The target is a helix-turn-helix protein from Sphingomonadaceae: MALKDLKGSVFSVSEDLIEDIVRSYVRYDSDEKSIVMTPEAASLSNKVKVLVYLTANEGWPYVIDDYTVQPLAPKDMEAPLGMKGGSLRPTLRALEADNFIRKMGSGYRVIAANLAKVKSHLGSGK

The starting nanobody is: QVQLVESGGGLVQPGGSLRLSCVDSRSTFGLDTKNWYRQAPGKERELVAALGWNGGTYYADSVKGRFTISRDNAKNTVYLQMRDLKPEDTAVYYCNLMLFSPDGVDPWGQGTQVTVSS

Computed backbone of the complex, before any changes:
């Protein structure tokens, strides 16, 4: 067994889990390298909208070869989400308090270990 | 529909304490985040404290060490314990839930006035 057989992204989020969470709410534009929220996403609560977007950010390696996921800074999330800083930053604080996201430098990424719980609750409604 | 009712505000001297309460008419919190905001006259509303579904917390720098957010799930109530109050803490305090729902608008309470004055 070679050491390369032991390498893997234990922190990678599975494609299926990402798709289950985001499929109704995002589309990837690989030409612009952007995540576009669908009209269906407009009705999401702020917390779910932000979490869906950050979850979709984890999906880039499945869309673009050799893509390394980058944490997203609040200033770069405002326009795609249609959220001003006054709504976005408190939402990020709440998601951080929930342990759904972690700050990494100036940006945020989802905490993969909790995404299965996210999926189960999105199916519950209310 | 969710209704949030705040109480516990009032007039208090500097250095005093108050405990705000917020009763949530729903029976389930799920993965919702429970928040306290405040708004002073002429200022934008600001997040003061947040309590995550698993017990994690956030506090604004201006209140760290003086304010504590907590909950009693049996009573569907979230609390904000405020100690060492300062004139700068004077504001209307609002309870808010950030819902974990595929649809819905985050509910807000009506607000409760806190005035810190000699």
């Amino acid at each position: 067994m070679a050491l390369k057989d032991l390498k893997g992204s234990v922190f990678s989020v599975s494609e299926d889990l990402i798709e289950d969470i985001v499929r109704s709410y995002v589309r990837y534009d690989s030409d612009e390298k952007s995540i576009v929220m669908t009209p269906e996403a407009a009705s999401l609560s702020n917390k779910v909208k932000v979490l869906v977007y950050l979850t979709a950010n984890e999906g880039w390696p499945y869309v673009i070869d050799d893509y390394t996921v980058q944490p997203l800074a609040p200033k770069d999330m405002e326009a795609p989400l249609g959220m001003k800083g006054g709504s976005l930053r408190p939402t990020l604080r709440a998601l951080e308090a929930d342990n759904f996201i972690r700050k990494m430098g100036s940006g945020y990424r989802v905490i993969a270990a909790n995404l299965a719980k996210v999926k189960s609750h999105l199916g519950s409604g209310k | 529909q969710v209704q949030l009712v705040e109480s516990g505000g009032g007039l208090v001297q500097p250095g005093g304490s108050l405990r705000l309460s917020c009763v949530d008419s729903r029976s389930t919190f799920g993965l919702d985040t429970k928040n306290w905001y405040r708004q002073a006259p002429g200022k934008e509303r600001e997040l003061v404290a947040a309590l995550g579904w698993n017990g994690g917390t956030y506090y604004a720098d201006s209140v760290k060490g003086r304010f504590t957010i907590s909950r009693d799930n049996a009573k569907n109530t979230v609390y904000l314990q405020m100690r060492d109050l300062k004139p700068e803490d004077t504001a209307v305090y609002y309870c808010n839930l950030m819902l974990f729902s595929p649809d819905g608008v985050d509910p807000w309470g009506q607000g409760t006035q806190v005035t810190v004055s000699s």

Numbering runs sequentially along each chain rather than following an antibody scheme. The site is mostly helical. Binder CDR3 reaches a hydrophobic patch around target Val48, Phe100, Val118 and Leu122, and hydrogen-bonds to target Ser45. CDR1 and CDR2 engage target Lys47 and Asp98, while the framework rests on target Pro90 and Arg93.

All structures and outcomes here are computational predictions about the interface, not measurements. Each step modifies the parent sequence, meaning the best design so far.

## Step 1: Phe100→Leu

With binder Phe100→Leu in CDR3, the modelled interaction gets stronger, and this becomes the parent sequence. The ring contacts target Lys47, Val48, Leu51, Phe100, Val118, His121 and Leu122, whereas leucine keeps Phe100, Val118 and His121. Those losses don't explain the gain, though a smaller hydrophobe may fit more comfortably.

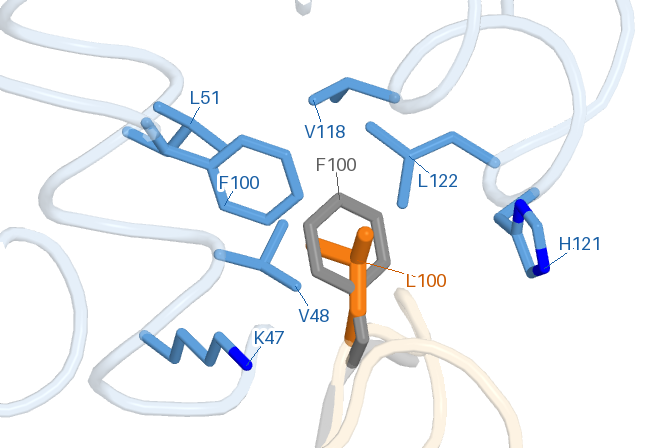
Binder Phe100→Leu, with the old side chain gray, the new one orange, and target residues including Phe100, Val118 and His121 blue. The close-ups each come from a single predicted structure, whose polar contacts are dashed; the text counts only contacts that most of the models share.

## Step 2: Pro102→Ser

Binder Pro102→Ser in CDR3 gives a poorer predicted binder. Proline rests against target Leu122, while serine only grazes it and its neighbours. A small polar group probably offers this greasy surface too little.

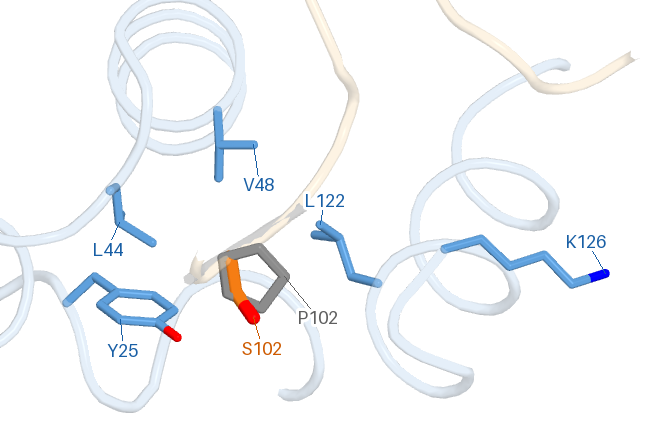
Binder Pro102→Ser near target Tyr25, Leu44 and Leu122.

## Step 3: Leu31→Ile + Thr33→Lys + Leu99→Gly

These binder replacements, two in CDR1 and one in CDR3, make the modelled interaction much weaker. No reliable binding arrangement emerges. In the parent sequence, Leu31 and Thr33 hydrogen-bond to target Lys47, and the Leu99 backbone to target Ser45. The new lysine might repel Lys47, but the three effects cannot be separated.

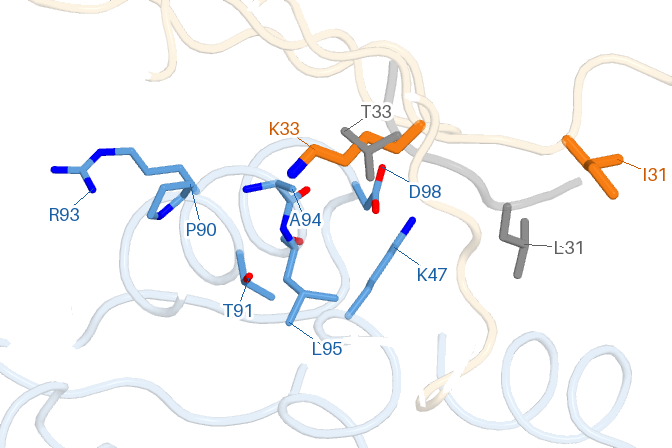
Binder Leu31→Ile + Thr33→Lys laid onto the earlier pose, near target Lys47, Ala94 and Asp98.

## Step 4: Pro102→Leu

A far poorer predicted binder results from Pro102→Leu. Proline's contact with target Leu122 gives way to an uncertain placement of the whole nanobody, so the contacts offer no explanation.

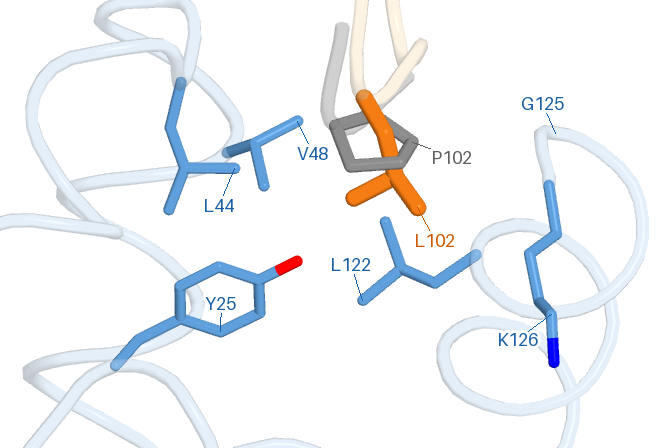
Binder Pro102→Leu beside target Tyr25, Leu44 and Leu122.

## Step 5: Tyr58→Gln

Binder Tyr58→Gln in CDR2 leaves the modelled interaction about the same, and tyrosine stays. Both side chains lie against target Arg93. Glutamine also reaches target Glu96 and Ala97, and the binder's Tyr59 backbone gains a hydrogen bond to Arg93, perhaps just compensating for the lost ring.

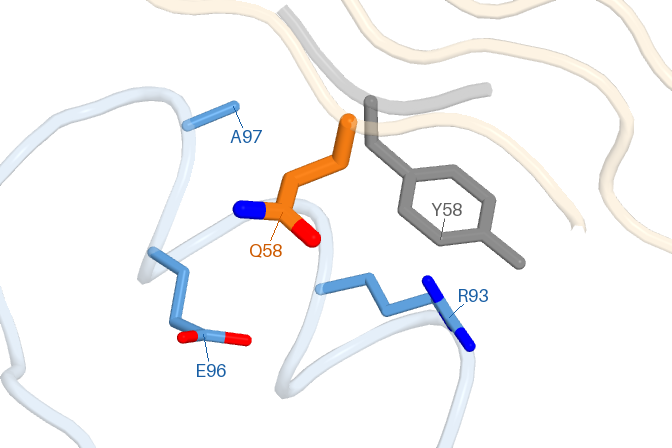
Binder Tyr58→Gln with target Arg93, Glu96 and Ala97.

## Step 6: Leu31→Thr

The modelled interaction gets much weaker with binder Leu31→Thr. Leucine nestles against target Phe100, Lys117 and His121, but the variant cannot be placed with confidence. Threonine is plausibly too short and polar for these aromatic neighbours.

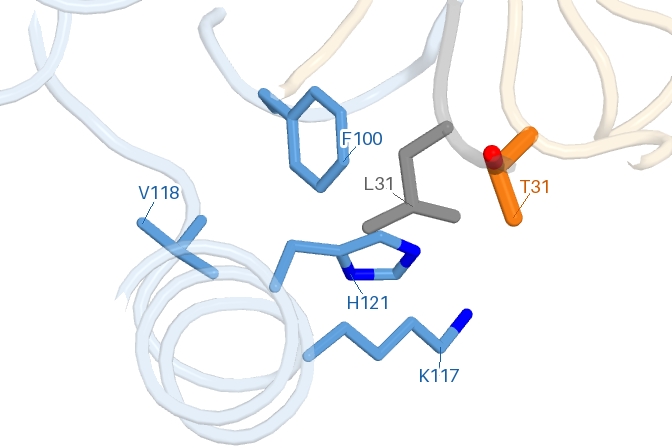
Binder Leu31→Thr near target Phe100, Lys117 and His121.

## Step 7: Leu31→Arg

Leu31→Arg makes the nanobody a far poorer predicted binder. Arginine keeps the contact with target His121 but loses target Phe100, Lys117 and the backbone hydrogen bond to Lys47. Binder Trp53 also loses its bond to the target Asp98 backbone. Together with threonine, this suggests the spot favors leucine's nonpolar bulk.

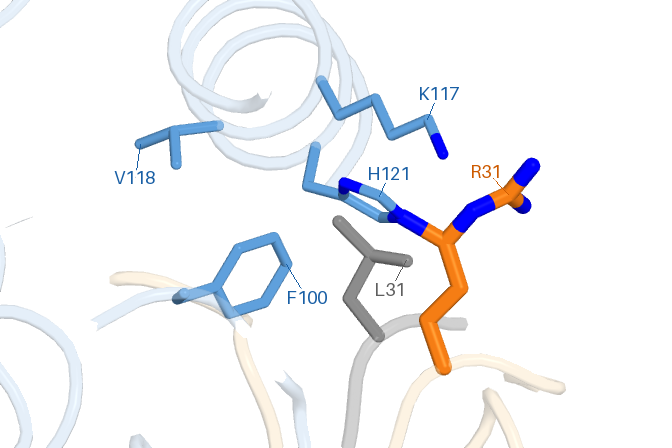
Binder Leu31→Arg near target Phe100, Lys117 and His121.

## Step 8: Phe29→Ser + Asp103→Lys

Pairing binder Phe29→Ser in CDR1 with Asp103→Lys in CDR3 strengthens the modelled interaction, and both carry forward. Position 29 has no consistent target contact before or after. Asp103 brushes target Ser43, and lysine finds no lasting partner. The benefit may be indirect, through loop shape or charge, and neither replacement can claim it alone.

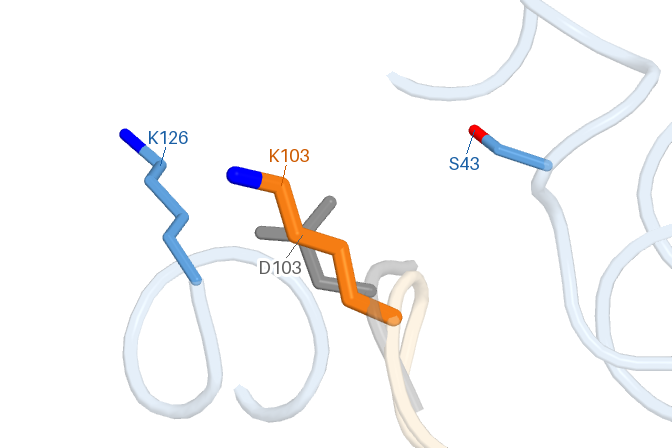
Binder Asp103→Lys with target Ser43 and Lys126.

## Step 9: Gly52→Arg + Asn54→His + Gly56→Asp

This CDR2 trio yields a much poorer predicted binder. All three original residues skim the target around Ala97, while the variant has no dependable docked position. Added bulk could crowd this close approach, though the step singles out no one replacement.

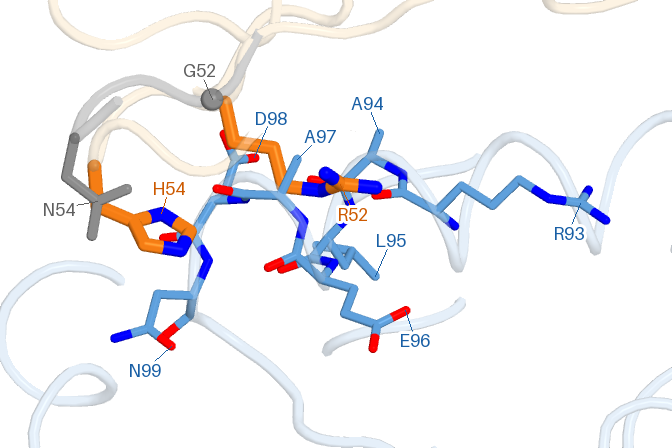
Binder Gly52→Arg + Asn54→His laid onto the earlier pose, near target Ala97, Asp98 and Asn99.

## Step 10: Asn54→Thr

With binder Asn54→Thr, the modelled interaction gets weaker. Either residue makes only glancing contact with target Ala97, Asp98 and Asn99, so there is no clear local cause. Farther away, binder Leu100 loses the packing against target Leu122 that it has in the current parent sequence.

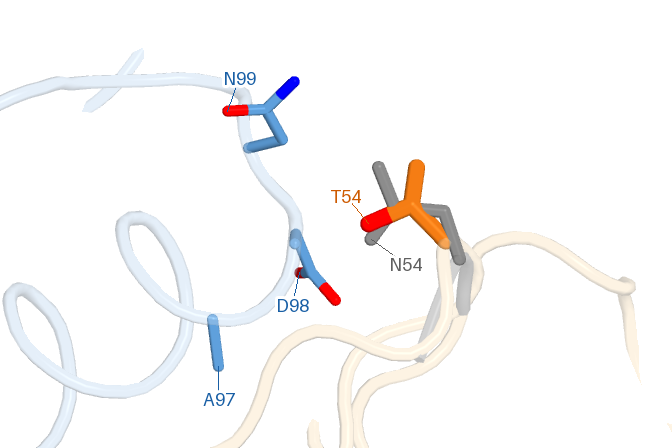
Binder Asn54→Thr beside target Ala97, Asp98 and Asn99.

## Step 11: Gly30→Ser + Leu99→Val + Pro102→Leu

Together these replacements produce a better predicted binder, which becomes the parent sequence. In CDR1, Ser30 lightly touches target His121, where glycine had no regular contact. Leu99 had come to merely graze target Ser45, and Val99 restores the backbone hydrogen bond. Leu102 extends proline's packing from target Leu122 to Tyr25 and Leu44, and its backbone bonds to target Ser43.

Binder Ser101 also gains a backbone-to-backbone bond with target Ser45. Binder Leu100 trades target Phe100 and Leu122 for Lys47 and Val48, while binder Met98 loses a backbone bond to Lys47. Leu102 looks well matched to its hydrophobic neighbours, yet the same replacement fared badly in step 4, so its effect apparently depends on the surrounding sequence.

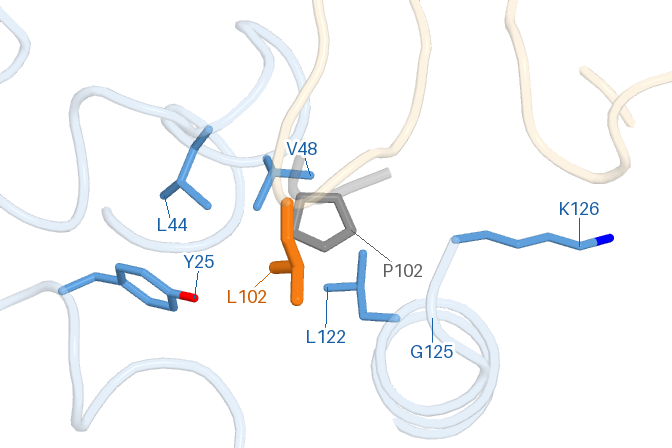
Binder Pro102→Leu among target Tyr25, Leu44, Val48 and Leu122.

## Step 12: Asn54→Gly + Leu102→Met

Binder Asn54→Gly + Leu102→Met weakens the modelled interaction greatly. Glycine gives up the light contacts around target Asp98. Methionine still meets target Tyr25, Leu44 and Leu122 but lacks the backbone bond to Ser43, while binder Met98 regains its bond to target Lys47. A looser CDR2 or a shifted CDR3 could be responsible.

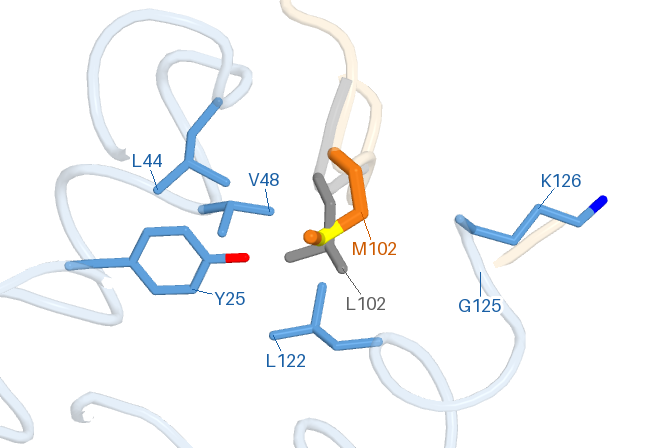
Binder Leu102→Met near target Tyr25, Leu44 and Leu122.

## Step 13: Gly52→Arg

On its own, Gly52→Arg gives a far poorer predicted binder. Glycine lies just within reach of target Ala97 and Asp98, and with arginine no convincing complex is predicted. There is probably no room for a long side chain.

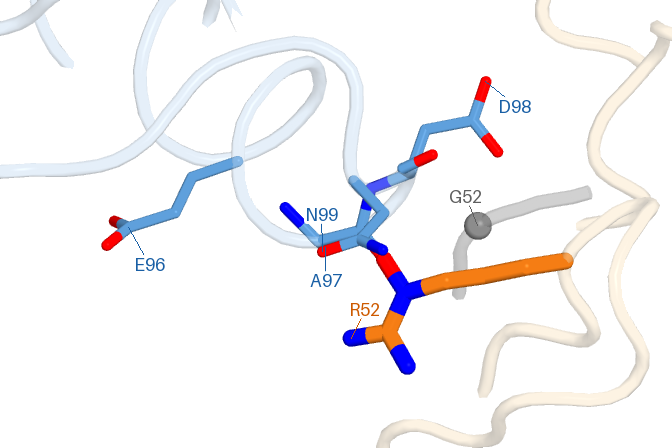
Binder Gly52→Arg with target Glu96, Ala97, Asp98 and Asn99.

## Step 14: Thr33→Tyr + Leu102→Phe + Asp106→Ala

After these three binder replacements, the modelled interaction is much weaker. In the parent sequence, Thr33 hydrogen-bonds to target Lys47 and Asp98, Leu102 sits against target Leu44, and CDR3's Asp106 brushes target Ser45 and Asn46. The variant's placement is too uncertain to read new contacts, so crowding by the rings is only a guess.

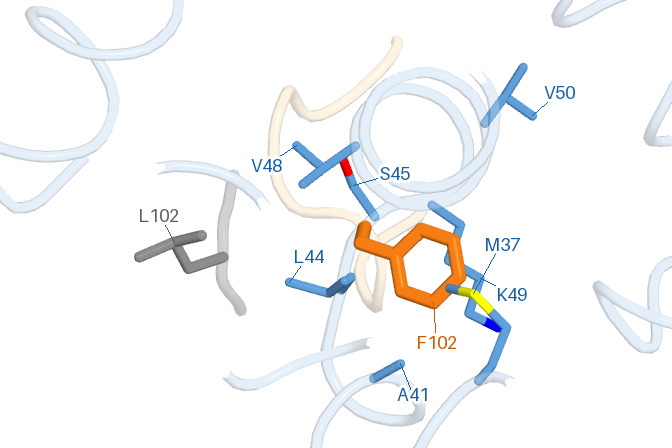
Binder Leu102→Phe laid onto the earlier pose, near target Leu44, Ser45 and Val48.

## Step 15: Gly52→Ala

Gly52→Ala leaves the nanobody a much poorer predicted binder. One added methyl group near target Ala97 and Asp98 is enough to leave the complex poorly defined. As with arginine, the likely cause is tight space or a backbone shape that needs glycine.

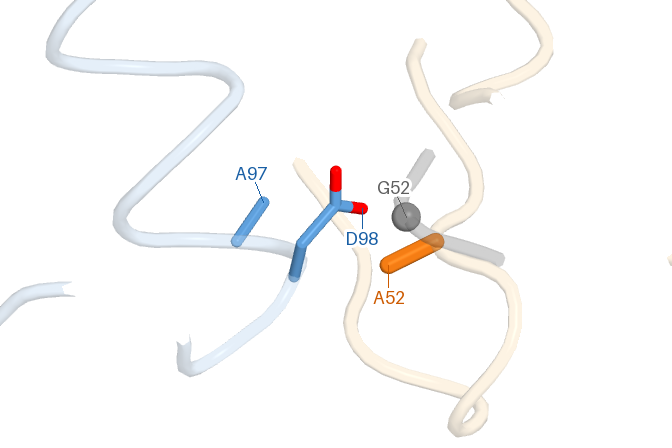
Binder Gly52→Ala beside target Ala97 and Asp98.

## Step 16: Gly104→Tyr

Binder Gly104→Tyr in CDR3 makes the modelled interaction weaker. Glycine pairs backbone to backbone with target Ser43, whereas tyrosine only skims target Ser45. Binder Ser101 loses its bonds to Ser45 as well. Binder Leu100 swaps target Val48 for Phe100 and Leu122, and binder Met98 bonds to target Lys47 again, but these gains seemingly cannot replace the backbone pairing.

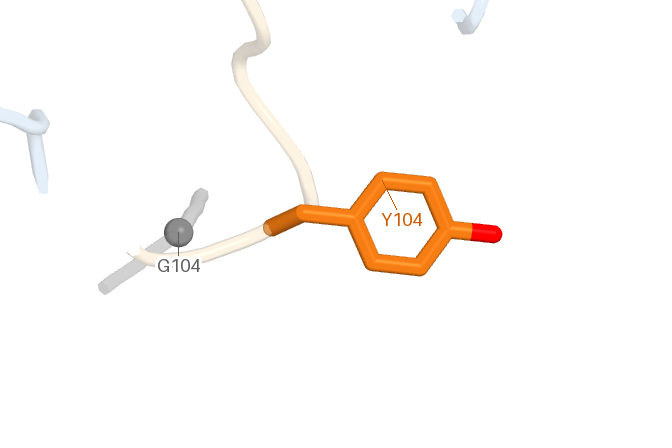
Binder Gly104→Tyr, with no target residue close enough to draw.

## What this target wants

The best design comes from step 11 and carries Phe29→Ser + Gly30→Ser + Leu99→Val + Phe100→Leu + Pro102→Leu + Asp103→Lys. It is a far better predicted binder than the start, with moderate confidence in its modelled interface.

Its sequence is: QVQLVESGGGLVQPGGSLRLSCVDSRSTSSLDTKNWYRQAPGKERELVAALGWNGGTYYADSVKGRFTISRDNAKNTVYLQMRDLKPEDTAVYYCNLMVLSLKGVDPWGQGTQVTVSS

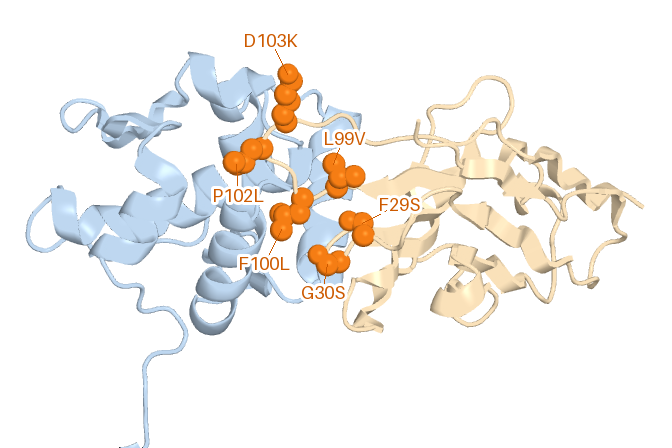
The final complex, with the target pale blue, the binder pale orange and side chains that differ from the start as orange spheres.

The predictions favor medium-sized aliphatic side chains on the hydrophobic patch. Binder Leu31 meets target Phe100 and His121, and binder Leu100 meets target Val48 and Val118. Binder Leu102 covers target Tyr25, Leu44 and Leu122, although it is favored only alongside other replacements. The binder backbone at Val99, Ser101, Leu102 and Gly104 supplies hydrogen bonds to target Ser43 and Ser45.

The favored design also keeps a small hydroxyl side chain, binder Thr33, between target Lys47 and Asp98. Aromatic binder Trp53 and Tyr58 lie against target Asp98 and Arg93 respectively, and binder Tyr37, Leu47 and Met98 surround target Pro90. These roles rest mostly on modelled contacts, and glutamine does about as well at 58.

In the binder, the predictions argue against polar or charged residues at 31, larger residues in place of Gly52, threonine at 54 and a bulky ring at 104.